# Tuning a minibinder against a DUF4136 domain

The target was a DUF4136 domain-containing protein from Alcaligenaceae, possibly a single domain of it: MTLFSEGFSWRALRLMSLVLAVLTTACAAPSWSAKLTRYQQWPTATSGDTYYIKSSPDKSSSLQYQSFADSVRASIGVTGLVQAADLKSARFVVQMDYGNPQEQTWVPQFADSFYGPSAWGIGRGYYAPNDGWGGGFFYSPNVVNVPVTVYKNYLNVIITDNQNSGAEVYRATAVSYSHSDNLDQQMPFLSQAIFDGFPGNNGQVIDIRYPLARD

The starting design was a helical minibinder: SHEIEEAIEILEKFNGDNPAPFVDIIYHFAKRGMLTEDHIDRLEKALERIADWFVENESYNYDFIQLMQALTEKHPEKFDAIFDDFLNAIH

This is the structural model for those sequences.
Amino acid sequence: MTLFSEGFSWRALRLMSLVLAVLTTACAAPSWSAKLTRYQQWPTATSGDTYYIKSSPDKSSSLQYQSFADSVRASIGVTGLVQAADLKSARFVVQMDYGNPQEQTWVPQFADSFYGPSAWGIGRGYYAPNDGWGGGFFYSPNVVNVPVTVYKNYLNVIITDNQNSGAEVYRATAVSYSHSDNLDQQMPFLSQAIFDGFPGNNGQVIDIRYPLARD
Amino acid sequence: SHEIEEAIEILEKFNGDNPAPFVDIIYHFAKRGMLTEDHIDRLEKALERIADWFVENESYNYDFIQLMQALTEKHPEKFDAIFDDFLNAIH
Repeated sequence: MTLFSEGFSWRALRLMSLVLAVLTTACAAPSWSAKLTRYQQWPTATSGDTYYIKSSPDKSSSLQYQSFADSVRASIGVTGLVQAADLKSARFVVQMDYGNPQEQTWVPQFADSFYGPSAWGIGRGYYAPNDGWGGGFFYSPNVVNVPVTVYKNYLNVIITDNQNSGAEVYRATAVSYSHSDNLDQQMPFLSQAIFDGFPGNNGQVIDIRYPLARD
Repeated sequence: SHEIEEAIEILEKFNGDNPAPFVDIIYHFAKRGMLTEDHIDRLEKALERIADWFVENESYNYDFIQLMQALTEKHPEKFDAIFDDFLNAIH
């Protein structure tokens, strides 16, 4: 018999249920999120093969480009590839493209002037319980959509195989939205996301989530 | 004063009711620079659950976005991650 006496068994079961509920309801810590899309026809047995990040004529002298290439180098190591001395000695050629264009997203807003803050003042118009604050009011929202500017931070990585006539063997795009222009802060996470679960499955949109360190 | 304390307490004791009216009250205090450091610390703990409610109910609220914009401007170390997580969840 797996149960104790009727009184003790019941209390122990309830306490265990409460402990499990607490464990399953823990609040999520802040995290970094992205969507990853990828395609691959990655060859077998590539551990120890060489790669090189192809120079961009427009950007290869910029400090930002160098910093972002370093982020990709730090992350590509999970694939088992090692950096070649130069482009000509590399089996795999890596191209990267990045940016953070502004986009608009549209969100609802209550626009009822009879019940808005300007019509009622703080506290009277939105929350006035009848039990002691002089009365309540009916909340009748009229909804309009208003634009909110966000940044679409992206990293796109393409890998071609010189042992297969330069065929594309990996393509991945990681996208993460932010409220501020902070691509420099995003890039280590975007680079990590590009190679998460490498080489992965074709055509999936994968939700990526990394915990943020607490200060 | 009394209104801001009640609004924050309601968000701290959040029980799944629509938080939008209380978020709007807090935003009006934030806009006027009237939030204390105690208010900020309490909001940091509460607003993650509140953001999750807006996402789960597909109830994208502009007053919440305005509040988060004001809070991240003054306290990016506390609110940037909460706001960005919300923005990613709605895309």

The site lay mostly on the target's strands and adjoining loops. Binder helix 4 set Y60, Y62 and I65 against a largely nonpolar patch around target V107, P108, V146 and V148. Binder helix 5 met a more polar surface, including target S33, S176 to H179, and R209. All structures and effects on binding were computed, not measured, with each outcome reflecting how a predicted interface was judged.

## Helix 5 and the periphery

Round 1 combined I10Y, D24W, N61L and D84H, and the variant was predicted to rank below the running best, then the starting design. Binder D84 had rested against target S178 and hydrogen-bonded to H179, including its backbone. The histidine turned instead to target W32, S176 and Y177, and binder D80 stopped packing against target H179 as the pose shifted. Binder L61 gained target V107 and P108, while Y10 and W24 made little or no contact. A looser hold on target H179 may have been the cost, but no mutation was isolated.

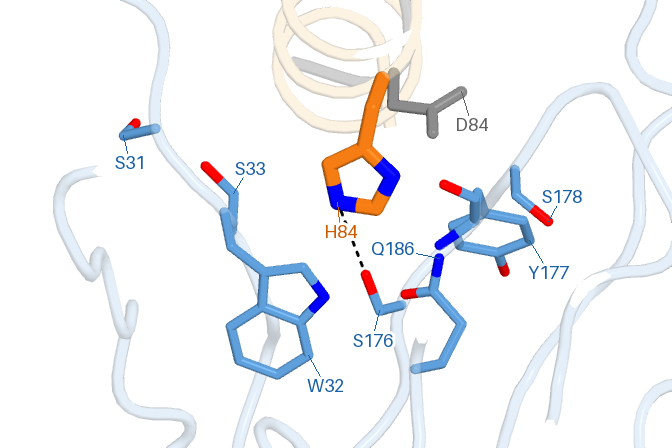
D84H, with the old side chain in gray, the new one in orange, and target residues including W32, S176 and Y177 in blue. The close-ups each come from a single predicted structure, whose polar contacts are dashed; the description keeps to bonds found in a majority of the models.

Round 2 tried D24F, after which predicted binding was far worse than that of the running best. Binder D24, on helix 2, had only grazed target P117, and the variant could not be placed reliably. So slight a contact did not explain so large a loss.

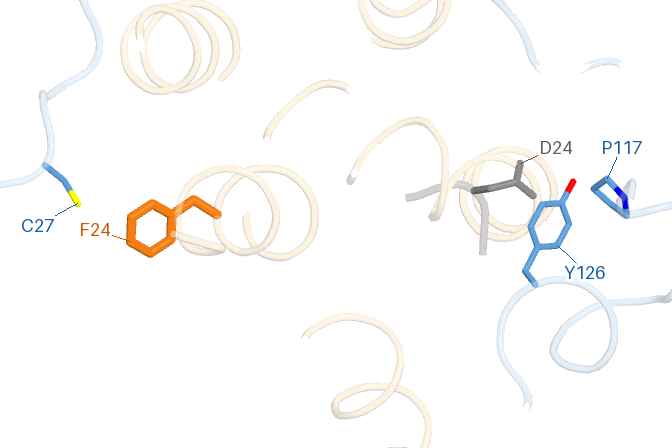
D24F, with the variant laid onto the earlier pose, beside target C27, P117 and Y126.

In round 3, the L87N variant seemed, by prediction, to bind far less strongly than the running best. Binder L87 on helix 5 had nestled against target V150 and H179, and with asparagine no dependable complex emerged. A polar amide probably could not replace leucine's hydrocarbon against the valine and the histidine ring.

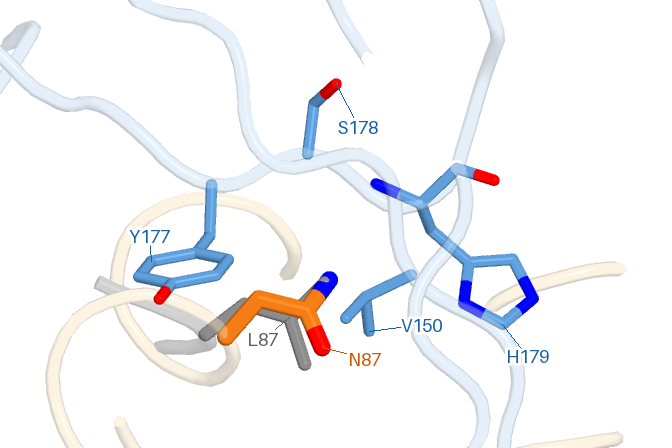
L87N near target V150, Y177, S178 and H179.

## Helix 4 and the valine patch

Round 4 introduced Y60F, and this binder was expected to stick about as well as the running best, which was retained. Although the pose moved, both rings lay against target V107 and P108, suggesting that the tyrosine hydroxyl was dispensable.

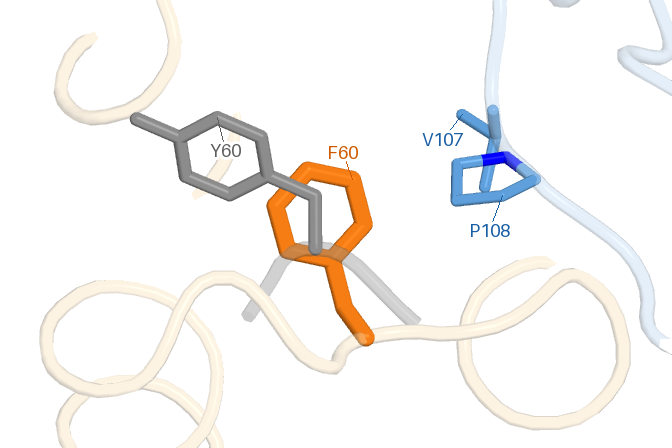
Y60F beside target V107 and P108.

Round 5 brought I25V, R49K, Q69V and T72V, together a large predicted impairment. Binder positions 25 and 49 had no lasting target contact before or after. On helix 4, Q69V removed a faint contact with target V148, while T72V exchanged a hydroxyl for a methyl and stayed against target H179. The pose shifted and binder P21 met target Y127, but these modest changes left the size of the loss unexplained.

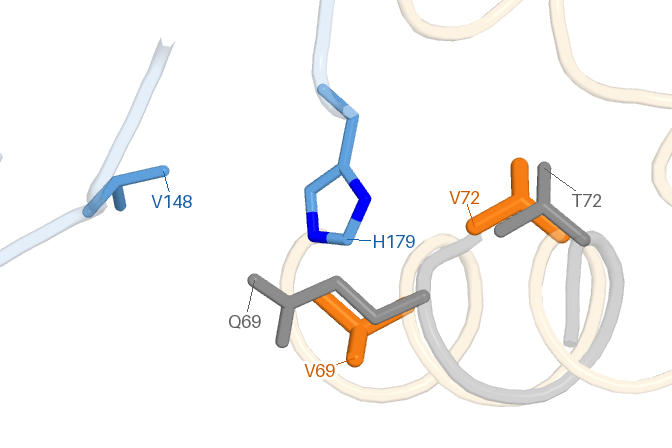
T72V and Q69V with target V148 and H179.

Following Y62Q in round 6, computed affinity decreased relative to the running best. Binder Y62 had spread across target V107, Q109, V146 and V148. In the altered pose, glutamine made a backbone hydrogen bond with target Q109 but packed only against V146. The valines apparently favored a broad aromatic ring over a narrow polar chain.

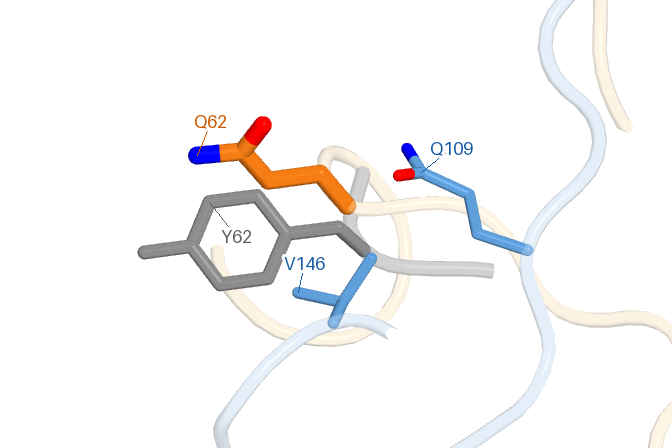
Y62Q, with the old binder laid onto the new pose, beside target Q109 and V146.

## The binder's C-terminal end and helices 2 and 3

With H28R, D63L, N88D and H91F in round 7, the binder was predicted to rank below the running best. Binder R28 and L63 reached target W120 and Y115, respectively, where their predecessors had made only glancing contacts. Binder D88 kept target S176 and Y177 and added hydrogen bonds to S33 and S176, while binder F91 kept target T105 and Y177 and added V107. The shifted pose was thus richer in contacts yet fared worse. Partly burying a charge at position 88 was one possible cost, though it was never tested alone.

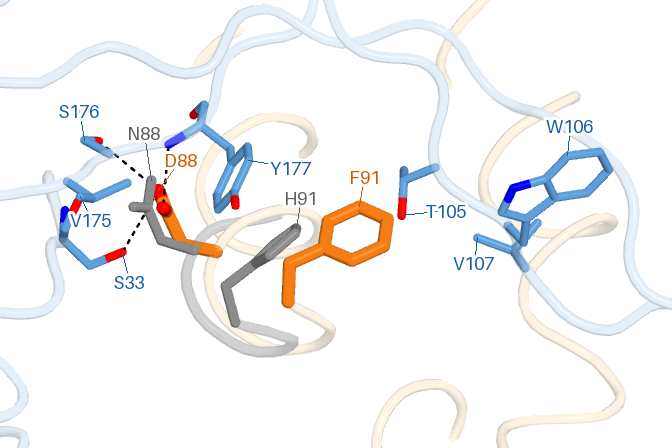
N88D and H91F among target S33, T105, V107, S176 and Y177.

After E48L in round 8, modelled binding was better than that of the running best, and the mutation was carried forward. Binder E48, on helix 3, had merely brushed the target loop from A28 to P30. Leucine settled against target A29 and P30, nonpolar residues that presumably suited it better than a carboxylate. As the pose adjusted, binder A81 also met target P30, although binder D85 lost its hydrogen bond to target S33.

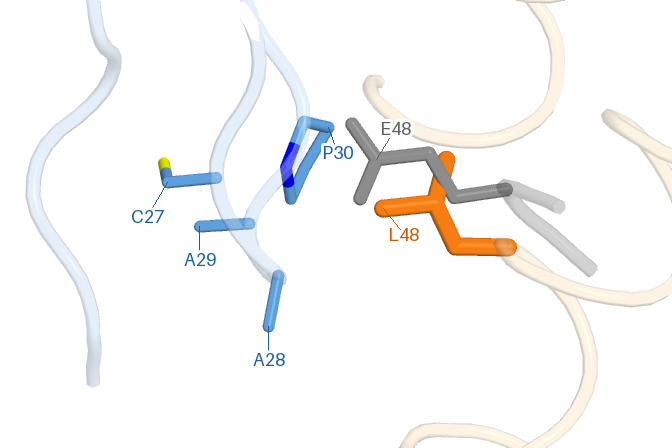
E48L beside target C27, A28, A29 and P30.

Round 9 combined P21I, Y60F, I82W and F83S, and the variant appeared in the prediction to bind far less strongly than the running best. No trustworthy placement was found. Previously, binder P21 had leaned on target Y126, binder Y60 on target V107 and P108, and binder F83 on target H179, while binder I82 had skimmed target P30. Since Y60F alone had been tolerated, suspicion fell on the others. Adding bulk at position 82 or removing the ring at 83 could have disturbed helix 5.

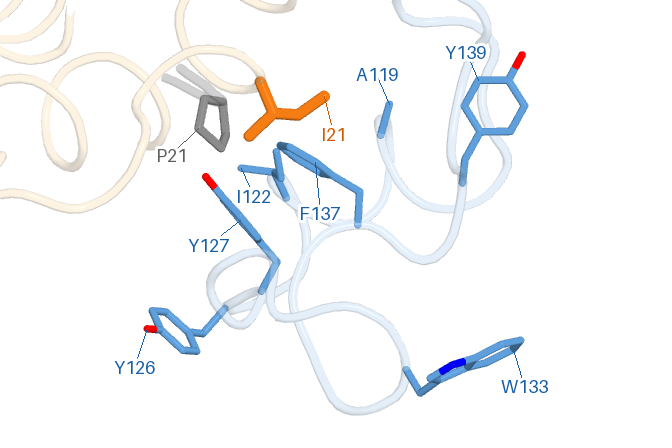
P21I with target residues including I122, Y126 and Y127.

## The rim and the polar strands

Round 10 tried N61Q, and the binder bearing it was predicted to stick better than the running best, which it replaced. This helix 4 residue remained marginal, grazing target V107 and P108 instead of P108 and Q109. The pose moved, however, bringing binder S59 and Y60 onto target F110 and restoring the hydrogen bond from binder D85 to target S33. The benefit of the longer amide was therefore probably indirect.

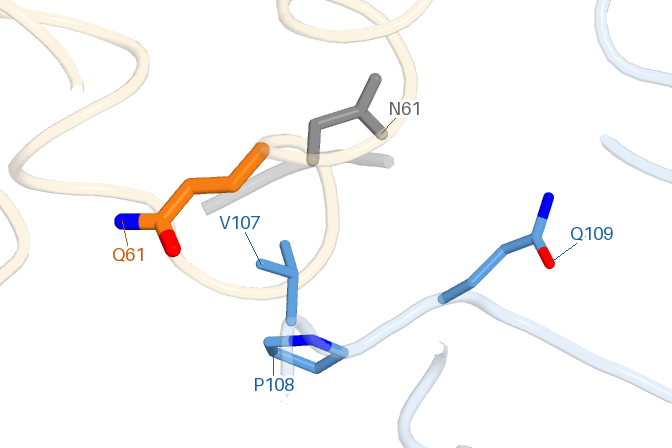
N61Q near target V107, P108 and Q109.

In round 11, E3R was a probable wash by computation and was not kept. Binder E3, on helix 1, had lightly touched target A119 and W120, and arginine found no steady partner. Charge seemed to matter little at this edge.

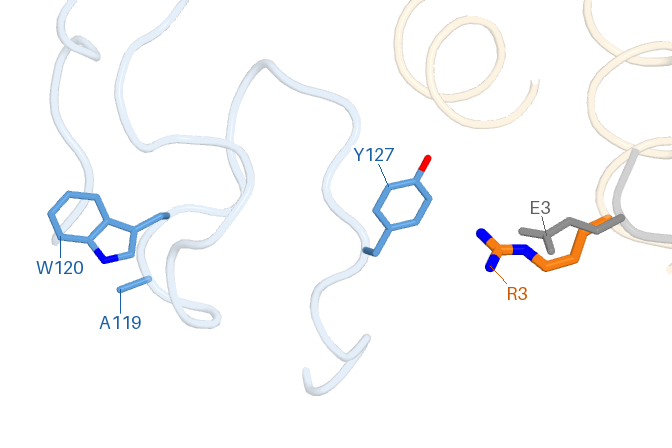
E3R with target A119, W120 and Y127.

Following N88H in round 12, predicted affinity fell below that of the running best. Binder N88 had fitted against target S176 and Y177 and hydrogen-bonded to the Y177 backbone. Histidine gave up those contacts and lay against target S33 and A34. The compact amide probably matched the strand's backbone in a way the bulkier ring could not.

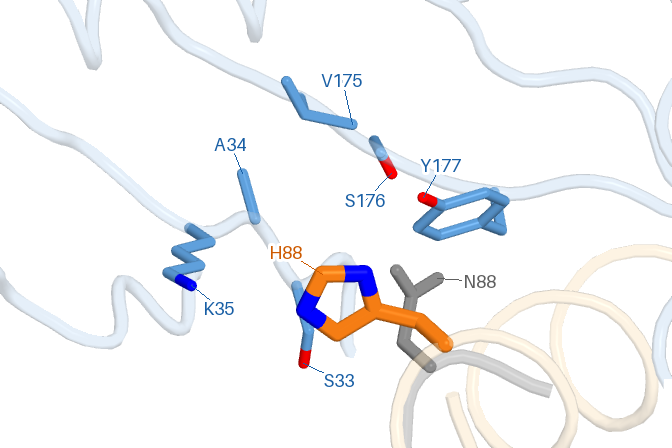
N88H among target S33, A34, S176 and Y177.

With Y27F, S59P, Q66R and D85E in round 13, the binder was predicted to rank above the running best, and all four were carried forward. Binder E85 kept the salt bridge to target R209 and, with its longer reach, traded a hydrogen bond to target S33 for packing and a backbone hydrogen bond at S31. Binder P59 stayed on target F110, an aromatic partner well suited to proline's ring. Binder positions 27 and 66 still lacked steady contacts, while the shifted pose brought binder I25 onto target W120. The gain belonged to the group, since none was tried alone.

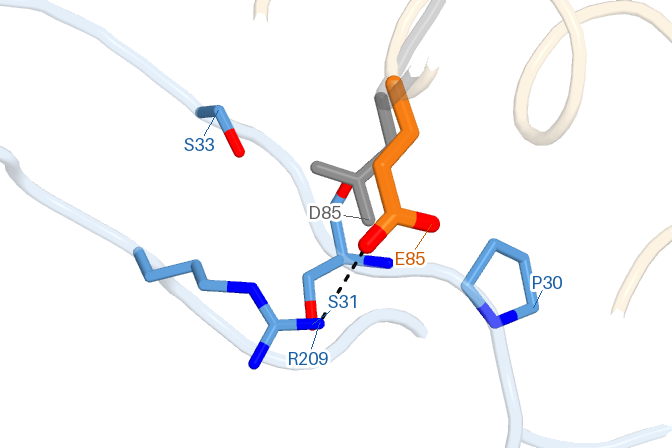
D85E with target P30, S31, S33 and R209.

Round 14 repeated N88H on this new background, and computed binding was worse than that of the running best. Histidine again left target S176 and Y177 for a place against S33 and A34. Binder E85 also switched its hydrogen bond from target S31 to S33, and binder A81 lost target P30. The repeat strengthened the case for asparagine's bond to the strand.

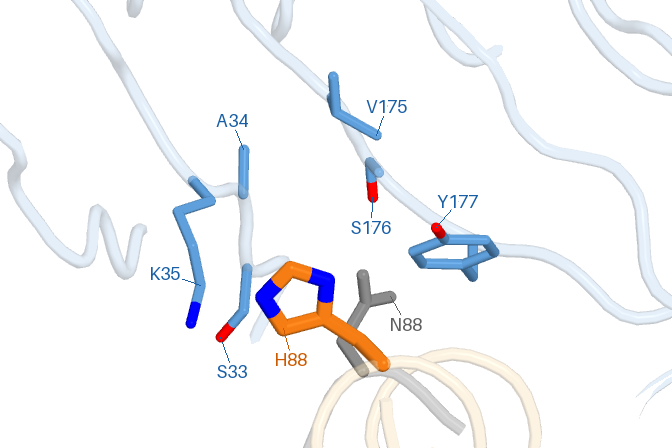
N88H beside target S33, A34, K35 and V175 to Y177.

## Around target Y115 and F110

In round 15, the P21I variant was modelled to bind about as strongly as the running best and was not adopted. The pose shifted, but isoleucine rested on target Y115 as proline had. This suggested that P21I alone had not caused the loss in round 9, although the background had since changed.

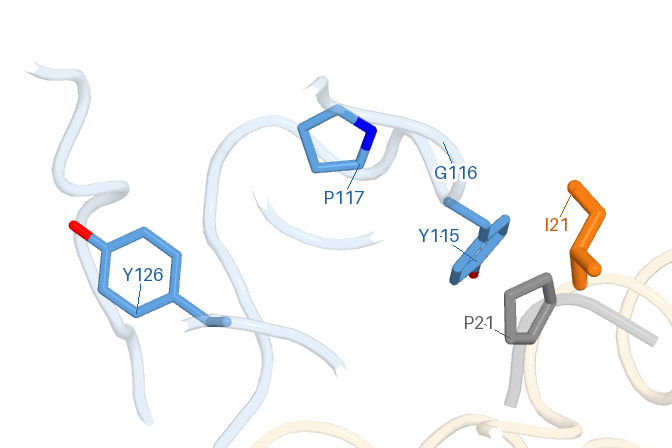
P21I near target Y115, G116, P117 and Y126.

Round 16 tried P21G, and this binder was expected to stick about as well as the running best, which stayed in place. Glycine lost the contact with target Y115, while binder E44 gained a salt bridge to target R214 in the adjusted pose. Either the packing at position 21 contributed little or the bridge offset its loss.

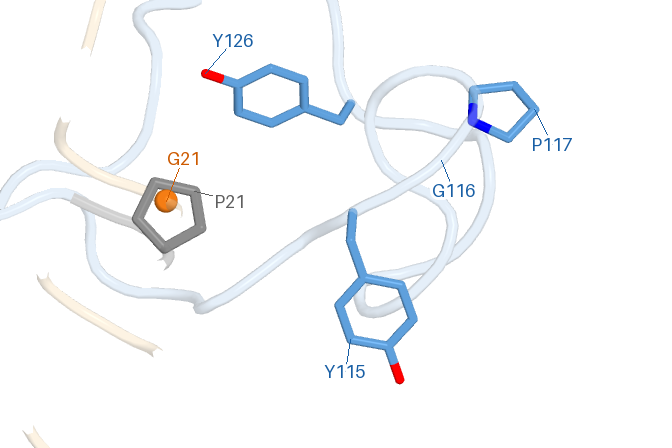
P21G near target Y115, G116, P117 and Y126.

In round 17, P59L was a predicted wash and was not kept. Leucine retained proline's contact with target F110 and extended to P108 and V143, while a shift brought binder E58 onto target P108. The extra packing brought no evident benefit, for reasons the contacts did not reveal.

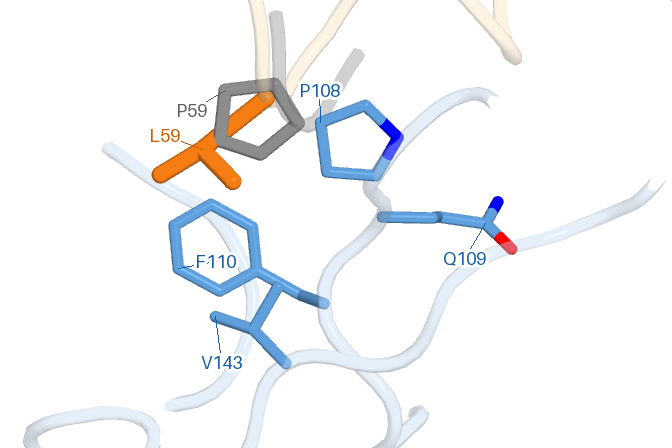
P59L with target P108, Q109, F110 and V143.

## The whole interface

The overall best design came from round 13 and carried Y27F, E48L, S59P, N61Q, Q66R and D85E. It was predicted to bind far better than the start, with a confidently modelled interface.

Its sequence was: SHEIEEAIEILEKFNGDNPAPFVDIIFHFAKRGMLTEDHIDRLEKALLRIADWFVENEPYQYDFIRLMQALTEKHPEKFDAIFDEFLNAIH

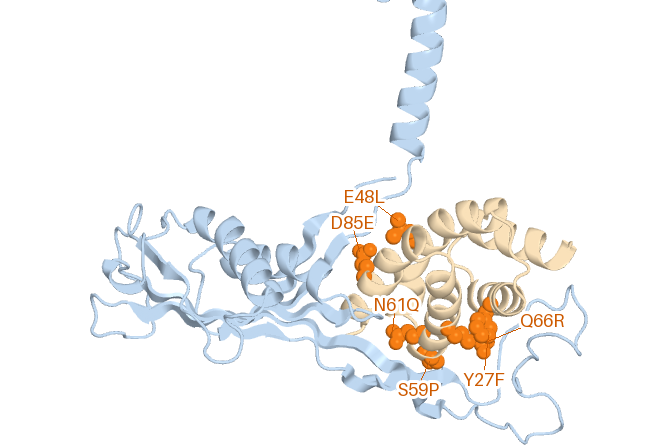
The final complex, with the target in pale blue, the binder in pale orange and side chains that differ from the start as orange spheres.

The predictions favored nonpolar side chains over the target's nonpolar patches: an aromatic ring at binder position 62 for target V146 and V148, leucine at 87 for target V150 and H179, and leucine at 48 for the target's A28 to P30 loop. Binder position 60 accepted tyrosine or phenylalanine, 59 accepted proline or leucine, and 61 did better with glutamine than asparagine.

On the polar surface, they favored asparagine at binder position 88, bonded to the backbone of target Y177. Aspartate at 84 for target H179 and glutamate at 85 for target S31 and R209 were supported only by grouped mutations. The changes to avoid were a polar amide at binder position 62 or 87, histidine at 88 and phenylalanine at 24. Mutations at binder positions 3 and 21 made little difference, and added contacts alone were no assurance of stronger predicted binding.